# A minibinder against a Sulfolobaceae metallophosphoesterase

The surface this binder covers on its target, a metallophosphoesterase from Sulfolobaceae, spans largely hydrophobic strands, short helical stretches and loops bearing acidic side chains. The 74-residue minibinder meets it with two helices, a strand and adjoining loops. All structures and binding effects here come from computation rather than measurement.

Target sequence: MQVVGLGDVECPQHIINFKGILGEMEGITARKYLETNNLIITKLLDLSSDFSTPFVIVHEPPYGVGTGKILNVNVGSRLTRSRILAYRPKVVFHGHSEVQREVYFNETKVISIGSGFLGQFVIYQGEGKYIYINLND

Starting binder: QREEELLRRRLIAEAIELARILRRILRRYRDERIYYLARLGYYNYYYYYYYRRRFMSNLIILSFFSESELAALQ

Predicted starting complex, target first:
């Protein structure tokens, strides 16, 4: 199985079959590991980080949609919001949130995949099909 | 129909087991890092909030049928 990081992953060298996109806070060691091993992606399967496919992965939540929360504080990116409005993808998966949540923003389904540290993951099965995992259920 | 359902259940179960392994790896890494920083005197309540953001680790698991498994489902 392939593991895809949406950022804030400080130990990618300990994760088998890891590829991903960067967040804001990667340490030099983690970033250098990803770069040296060519593990930073723009596309994988039908997922894209450049909005070139209908199923998008990004690090930051869109501003003002309600899917981004850290310690009960709303977080979001105006850039992510603007790109969703411009490209109108079918599904956007994002990180940088401690809540696992799904909200429609116009016709776009915005999904916070949650924190792996908290036991929150998404299984992606291709073609916009996915399953939530919460190990604390 | 039974074979397809059994294969689907197996793939989901494997993904759930991988998720358990990943959470264990993530928690061990963070705990070792926090312990190291605390010994150096860096740990306090403000660093707790910083570490929650830095070690959040947002992960998707790709679990999909191979071409042969997809053919068996159709």
């Amino acid at each position: 199985m392939q593991v895809v990081g949406l950022g804030d992953v400080e130990c990618p060298q300990h994760i088998i079959n890891f590829k991903g996109i960067l967040g804001e806070m990667e340490g030099i060691t983690a970033r250098k590991y990803l770069e040296t091993n060519n593990l930073i992606i723009t596309k994988l399967l039908d997922l894209s980080s450049d909005f070139s496919t209908p199923f998008v992965i990004v690090h930051e939540p869109p501003y003002g949609v309600g899917t981004g929360k850290i310690l009960n504080v709303n977080v979001g990116s105006r850039l992510t919001r603007s790109r969703i409005l411009a490209y109108r993808p079918k599904v956007v998966f994002h990180g940088h949130s401690e809540v696992q949540r799904e909200v429609y923003f116009n016709e776009t389904k915005v999904i916070s995949i949650g924190s792996g540290f908290l036991g929150q993951f998404v299984i992606y099965q291709g073609e916009g099909k996915y399953i939530y995992i919460n190990l604390n259920d | 129909q039974r074979e397809e359902e059994l294969l689907r259940r197996r793939l989901i179960a494997e993904a759930i087991e991988l998720a358990r392994i990943l959470r264990r790896i993530l928690r061990r890494y963070r705990d070792e890092r926090i312990y190291y920083l605390a010994r150096l005197g860096y740990y306090n309540y403000y660093y707790y909030y910083y570490y929650r953001r830095r070690f959040m680790s947002n992960l998707i698991i790709l679990s999909f049928f191979s071409e042969s498994e997809l053919a068996a489902l159709q």

Edits always name binder residues, and their contact partners belong to the target. Each mutant is built from and compared with the current lead, initially the starting binder.

## The helices and the loop before the strand

Binder Leu26 touches target Gly116, and binder Arg30 touches target Phe117. Does Leu26Ile + Arg30Lys hold the target more firmly than the current lead?

Result: No, just as firmly, by prediction. Ile26 adds target Phe117 and Lys30 keeps it, so these conservative edits probably preserve the fit.

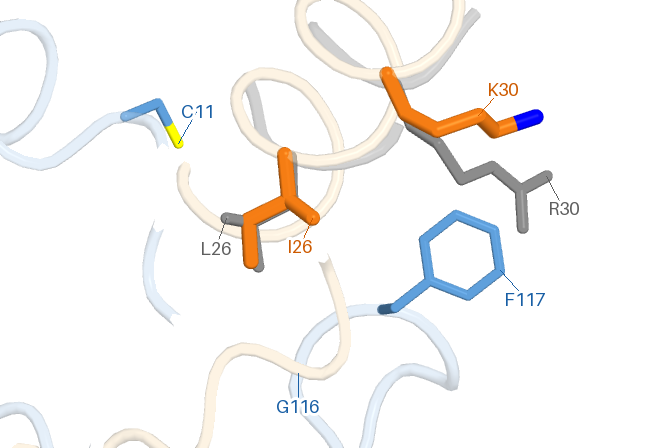
Leu26Ile + Arg30Lys near target Gly116 and Phe117, with old side chains gray, new ones orange and target residues blue. Dashes in these pictures mark polar contacts in a single prediction; the discussion ignores those that don't recur across predictions.

Binder Ile16, Arg20 and Arg53 rest on target Ile133, Leu135 and Ile70, respectively. True or false: Ile16Leu + Arg20Gln + Arg53Met would outperform the current lead.

Result: False, a tie is predicted. Those contacts persist and Met53 adds target Met25, suggesting that neither arginine's charge is essential.

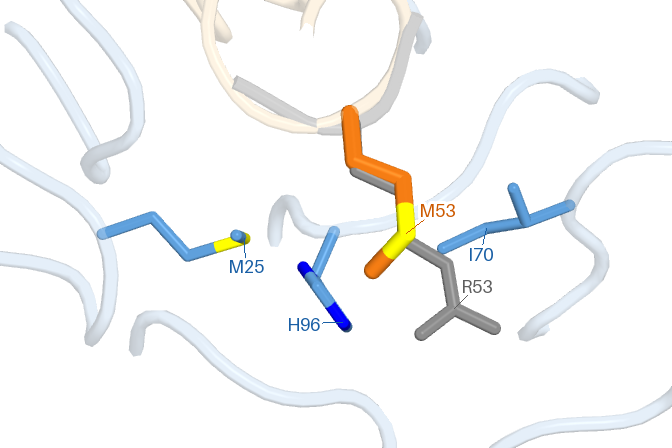
Arg53Met beside target Met25, Ile70 and His96.

Binder Glu14 touches target Met1, while binder Met56 lies against target Ile70, His96, Ser97 and Ser115. Suppose someone swaps in Glu14Arg + Met56Gln. Is that an upgrade?

Result: No, more of a wash in the model. Arg14 only grazes Met1. Gln56 trades methionine's packing for contact with target Glu98 and an added hydrogen bond to Ser115, which may compensate.

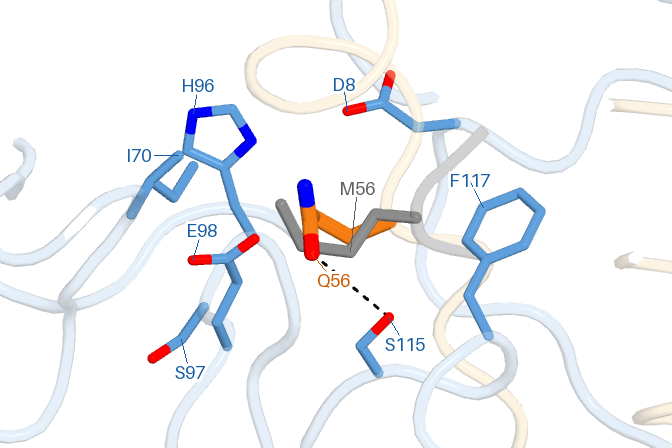
Met56Gln among target Ile70, His96, Glu98 and Ser115.

## The strand and its surroundings

Binder Leu26 meets target Gly116, Phe55 meets target Glu10, and Leu59 meets target Val3 and Phe121. Does Leu26Met + Phe55Lys + Leu59Lys leave the target more firmly bound?

Result: No, less firmly, with a shift in the predicted pose. Met26 adds target Phe117 and Phe121, Lys55 has no lasting partner, and Lys59 forms a salt bridge with Glu10. Placing a charge at hydrophobic position 59 may drive the rearrangement.

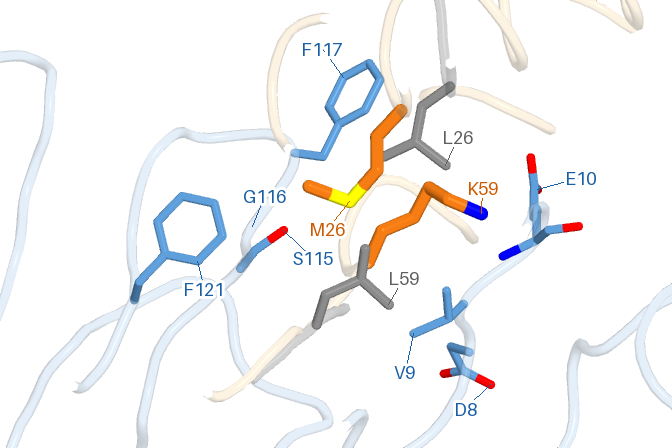
Leu59Lys + Leu26Met near target Glu10, Phe117 and Phe121, with the old binder overlaid on the new pose.

Binder Tyr29 touches target Glu10, Cys11 and His14, Arg53 touches target Ile70, and Leu59 touches target Val3 and Phe121. True or false: Tyr29Leu + Arg53Gln + Leu59Lys would beat the current lead.

Result: False, it is predicted to underperform. Leu29 keeps only Cys11, Gln53 disengages, and Lys59 again moves to Glu10 as the pose shifts. The repetition implicates the lysine without isolating it.

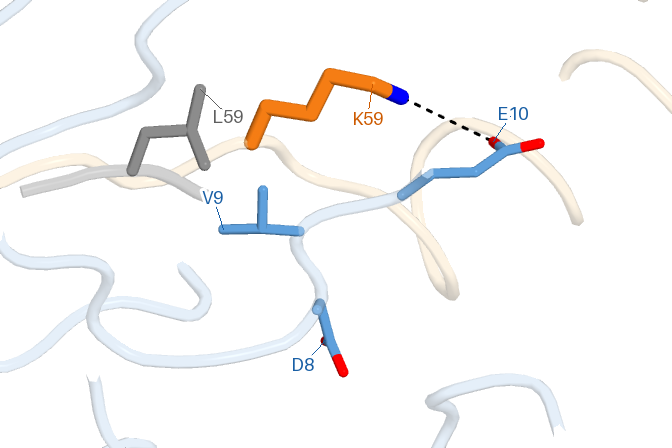
Leu59Lys near target Asp8, Val9 and Glu10, with the old binder overlaid on the new pose.

Binder Arg30 leans on target Phe117, Tyr49 on target Leu71, and Leu59 on target Val3 and Phe121. Would swapping in Arg30Gln + Tyr49Met + Leu59Ile be an upgrade?

Result: No, a predicted wash. Gln30 and Met49 retain their partners, and Ile59 stays against Phe121, presumably because it remains hydrophobic.

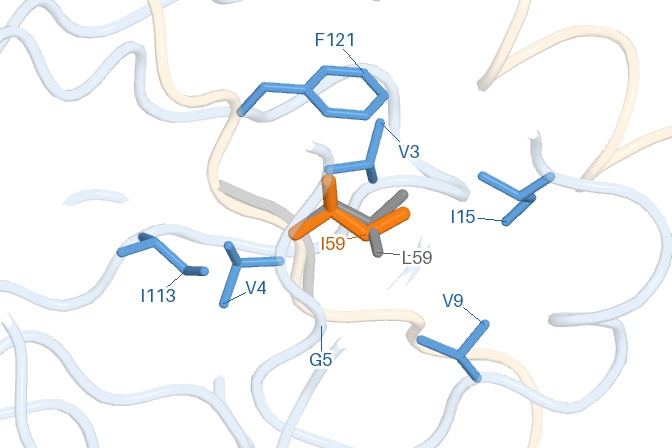
Leu59Ile among target Val3, Val9 and Phe121.

Binder Phe55 touches target Glu10. Binder Ile60 nestles against target Leu6, Phe93 and Ile113 and pairs its backbone with Val4. Does Phe55Ala + Ile60Glu grip more firmly?

Result: No, less firmly, by prediction. The pose shifts, Ala55 loses contact, and Glu60 moves to target Gly95 and the His96 backbone, abandoning the Val4 pairing. The hydrophobic pocket probably cannot accommodate a carboxylate, though losing Phe55 may also matter.

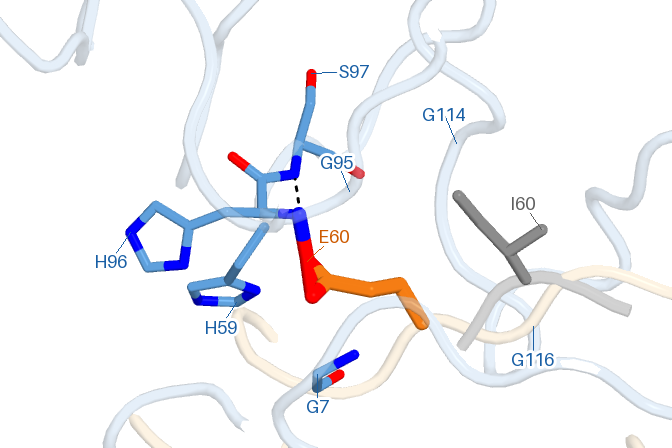
Ile60Glu near target Gly95 and His96, with the old binder overlaid on the new pose.

Binder Arg27 hydrogen-bonds to the target's Phe117 backbone, and Arg53 touches target Ile70. Binder Asn58 bonds to the backbone of target Leu6, Gly7, His96 and Gly114. True or false: Arg27Ile + Arg53Ile + Asn58Leu would outperform the current lead.

Result: False, the two tie in the model. Both isoleucines largely disengage. Leu58 finds target Val9 and Phe117 and a backbone bond with Gly116, perhaps offsetting the lost bonds.

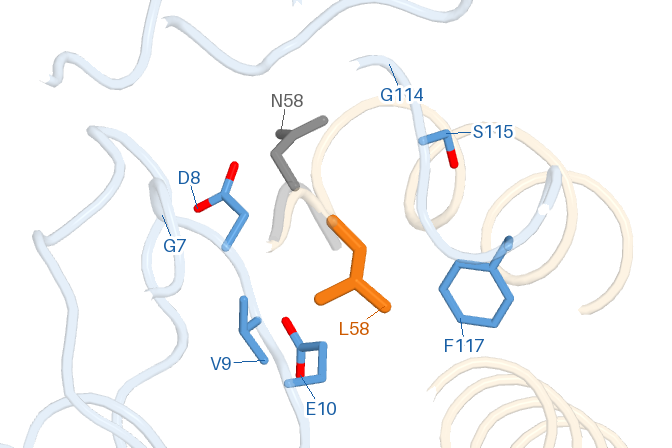
Asn58Leu near target Val9, Gly114 and Phe117.

## Around target Glu10 and Phe117

Binder Leu11 grazes target Met1, Leu26 touches target Gly116, and Arg54 forms a salt bridge with target Glu10. Suppose someone introduces Leu11Ile + Leu26Trp + Arg54Lys. Is that an upgrade?

Result: No, a predicted downgrade. Ile11 changes little, Trp26 reaches Glu10 and Phe117 on the target, and Lys54 leaves the bridge for target Met25. Binder Leu22 loses target Val3 and Phe121, suggesting that tryptophan's bulk displaces the first helix.

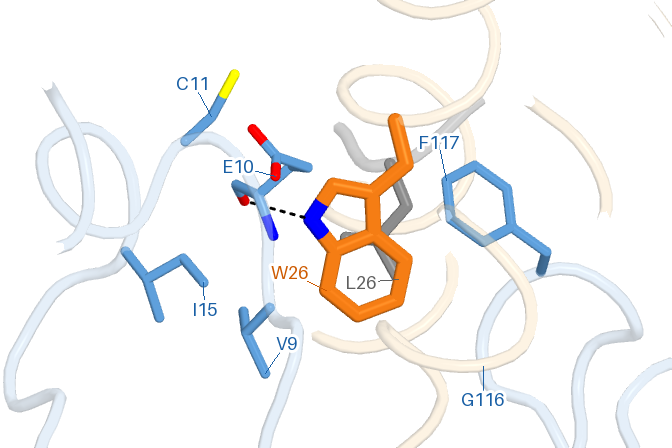
Leu26Trp beside target Glu10, Gly116 and Phe117.

Binder Arg54 pairs with target Glu10, Ser57 hydrogen-bonds to target Asp8 and Gly116, and Ser63 bonds to target Tyr124. Does Arg54Lys + Ser57Gly + Ser63Ala hold the target more firmly?

Result: Yes, more firmly by prediction, and this becomes the current lead. Lys54 keeps the salt bridge and bonds to the target's Met25 backbone, while Gly57 and Ala63 retain their backbone pairings. Glycine may ease the loop's turn, but no edit is tested alone.

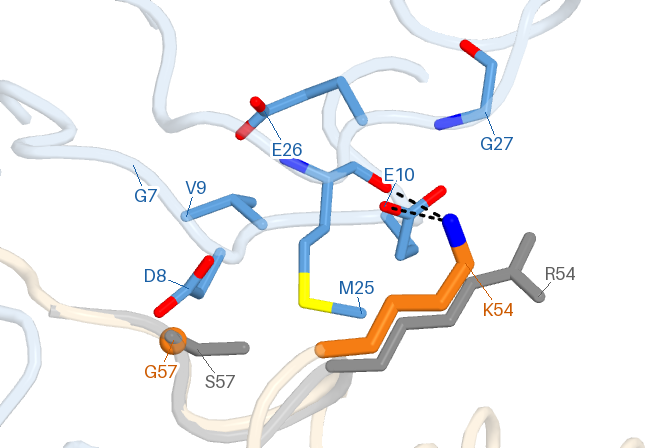
Ser57Gly + Arg54Lys near target Asp8, Glu10 and Met25.

Binder Arg20 rests on target Leu135, while binder Ile25 only brushes target Cys11 and His14. True or false: Arg20Tyr + Ile25Gly would beat the current lead.

Result: False, it is expected to underperform. Tyr20 keeps Leu135 and Gly25 has no stable partner. These contacts explain little, though glycine may destabilize the helix.

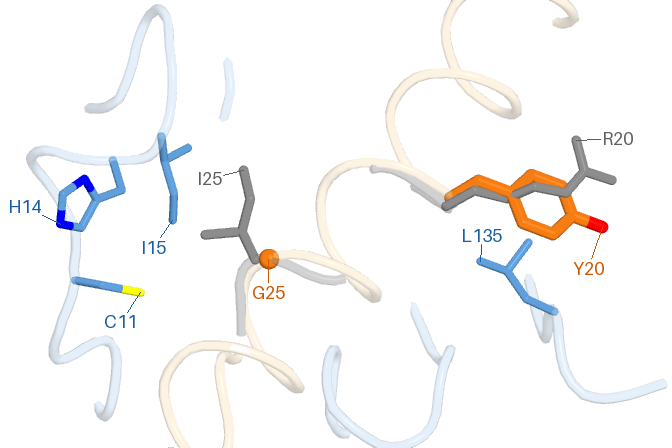
Arg20Tyr + Ile25Gly with target Cys11, His14 and Leu135.

Binder Arg27 contacts target Phe117, Lys54 engages target Glu10 and Met25, and binder Phe65 has no lasting partner. Would Arg27Val + Lys54Arg + Phe65Leu be an upgrade?

Result: No, a computed wash. Val27 still touches Phe117, Arg54 keeps Met25 but loses the salt bridge, and Leu65 stays free. Binder Arg23 takes over the hydrogen bond to the Phe117 backbone, possibly cushioning the change.

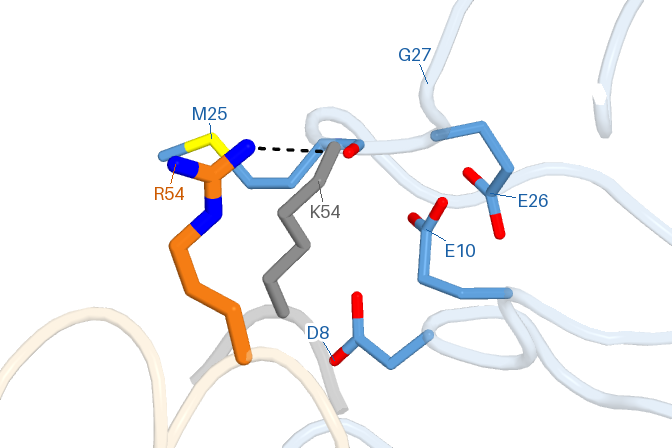
Lys54Arg near target Glu10 and Met25.

Binder Arg23 touches target Gly119, Phe121 and Leu135 and hydrogen-bonds to Asn136. Binder Arg30 meets target Phe117. Does Arg23Phe + Arg30Tyr bind more firmly?

Result: Yes, firmer binding is predicted, and both edits join the current lead. Phe23 covers arginine's partners plus target Phe117 and Leu118, while Tyr30 stays on Phe117. Aromatic rings plausibly suit this nonpolar patch, although their contributions cannot be separated.

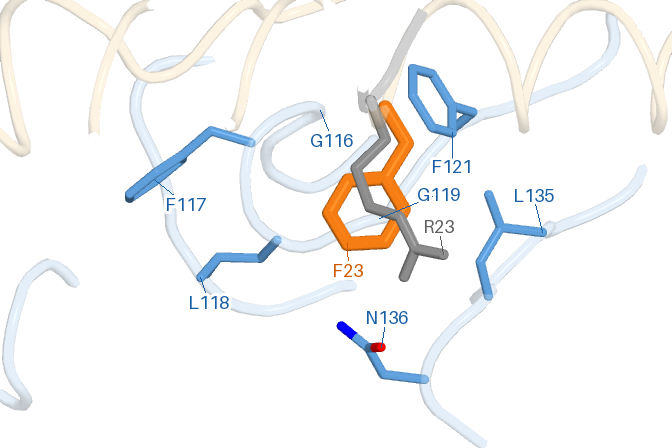
Arg23Phe among target Phe117, Leu118, Phe121 and Leu135.

## Along the strand and the flanking helices

Binder Leu59 touches target Val3, Phe18 and Phe121; Leu62 touches target Gln2, Val4, Leu44 and Tyr124; and Phe64 touches target Leu45. True or false: Leu59Ile + Leu62Asn + Phe64Thr would outperform the current lead.

Result: True, according to the prediction, and all three edits carry forward. Ile59 exchanges Phe18 for target Val9, Asn62 keeps only Gln2, and Thr64 adds target Gln125. The contacts do not clearly explain the gain, and Leu59Ile also appears in an earlier tie.

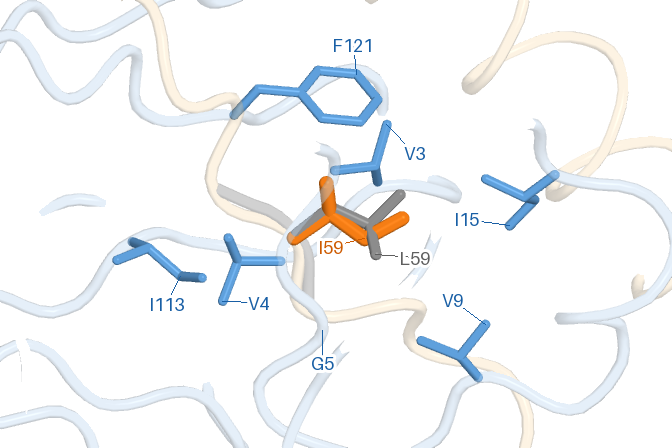
Leu59Ile beside target Val3, Val9 and Phe121.

Binder Ile25 brushes target Cys11 and His14, and Leu26 meets target Gly116, Phe117 and Phe121. Binder Ile60 sits among target Leu6, Phe93, Ile113 and Val122. Suppose someone swaps in Ile25Leu + Leu26Trp + Ile60Leu. Is that an upgrade?

Result: No, a modelled downgrade. Leu25 disengages, and Leu60 trades Leu6 and Ile113 for packing against target Val4 and Tyr124. Trp26 again bonds to the target's Glu10 backbone while binder Leu22 loses target Val3, so crowding may contribute.

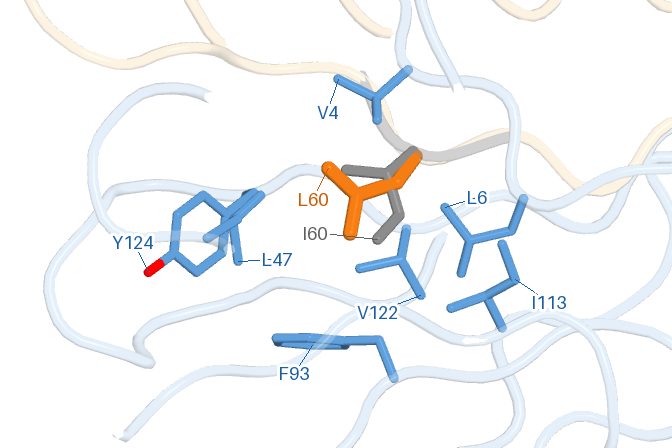
Ile60Leu among target Val4, Phe93, Val122 and Tyr124.

Binder Ala15 touches target Met1 and Ile123, Tyr49 touches target Ile70 and Leu71, and Ile60 fills the pocket around target Phe93. Does Ala15Val + Tyr49Phe + Ile60Ser leave the target more firmly bound?

Result: No, far less firmly, by prediction. Val15 and Phe49 keep their partners, while Ser60 bonds to the target's Val122 backbone but gives up the pocket packing. That vacancy is a likely cost. The first helix also sheds contacts, perhaps because valine needs more room.

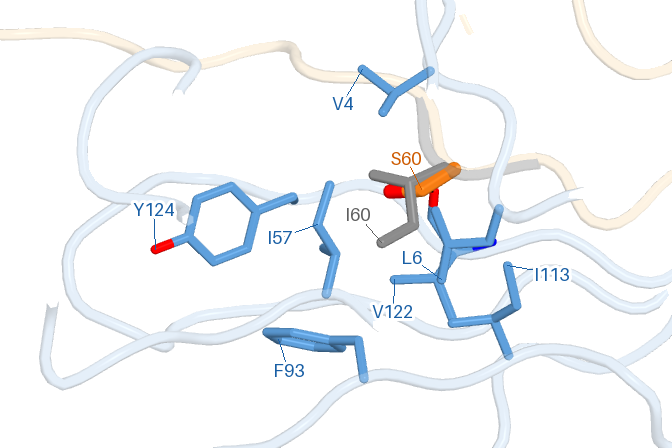
Ile60Ser among target Leu6, Phe93, Ile113 and Val122.

Binder Tyr48 lies on target Leu71, Tyr50 on target Met25, and Lys54 on target Glu10 and Met25. True or false: Tyr48Val + Tyr50Leu + Lys54Arg would beat the current lead.

Result: False, a tie is expected. Val48 scarcely reaches Leu71, Leu50 loses contact, and Arg54 keeps the Glu10 salt bridge. These two tyrosines seem peripheral.

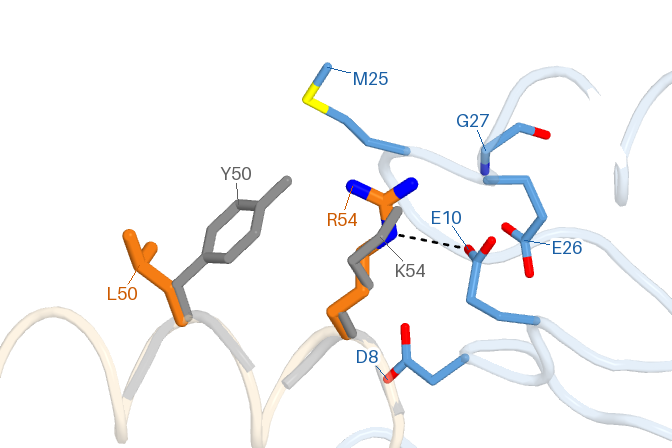
Lys54Arg + Tyr50Leu near target Glu10 and Met25.

## The whole interface

The best design carries Arg23Phe + Arg30Tyr + Arg54Lys + Ser57Gly + Leu59Ile + Leu62Asn + Ser63Ala + Phe64Thr. It is predicted to bind far better than the starting binder, with a confidently modelled interface.

Final binder: QREEELLRRRLIAEAIELARILFRILRRYYDERIYYLARLGYYNYYYYYYYRRKFMGNIIINATFSESELAALQ

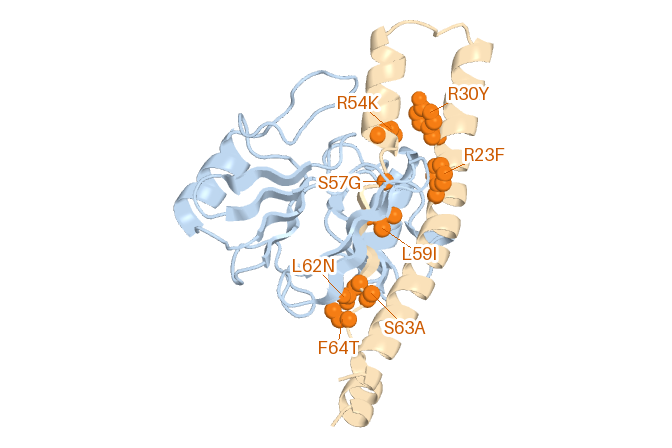
The final complex, with the target pale blue, the binder pale orange and side chains that differ from the start as orange spheres.

The predictions favor a binder strand that pairs its backbone with the target's strands and anchors itself with hydrophobic side chains: leucine or isoleucine at 59 against target Phe121, and isoleucine at 60 among target Leu6, Phe93 and Ile113. On the first helix, they favor aromatic rings at 23 and 30 around target Phe117, with a medium aliphatic residue at 26. Binder Lys54 near target Glu10 is favored together with Gly57 and Ala63, although arginine at 54 also appears in ties. Polar residues are acceptable at binder positions 62 and 64, and 48, 50 and 53 seem permissive.

The predictions disfavor mutants with lysine at 59, glutamate, serine or even leucine at 60, tryptophan at 26, glycine within the helix at 25, or loss of binder Phe55. Each of these comes with other edits, so the individual warnings remain inferences.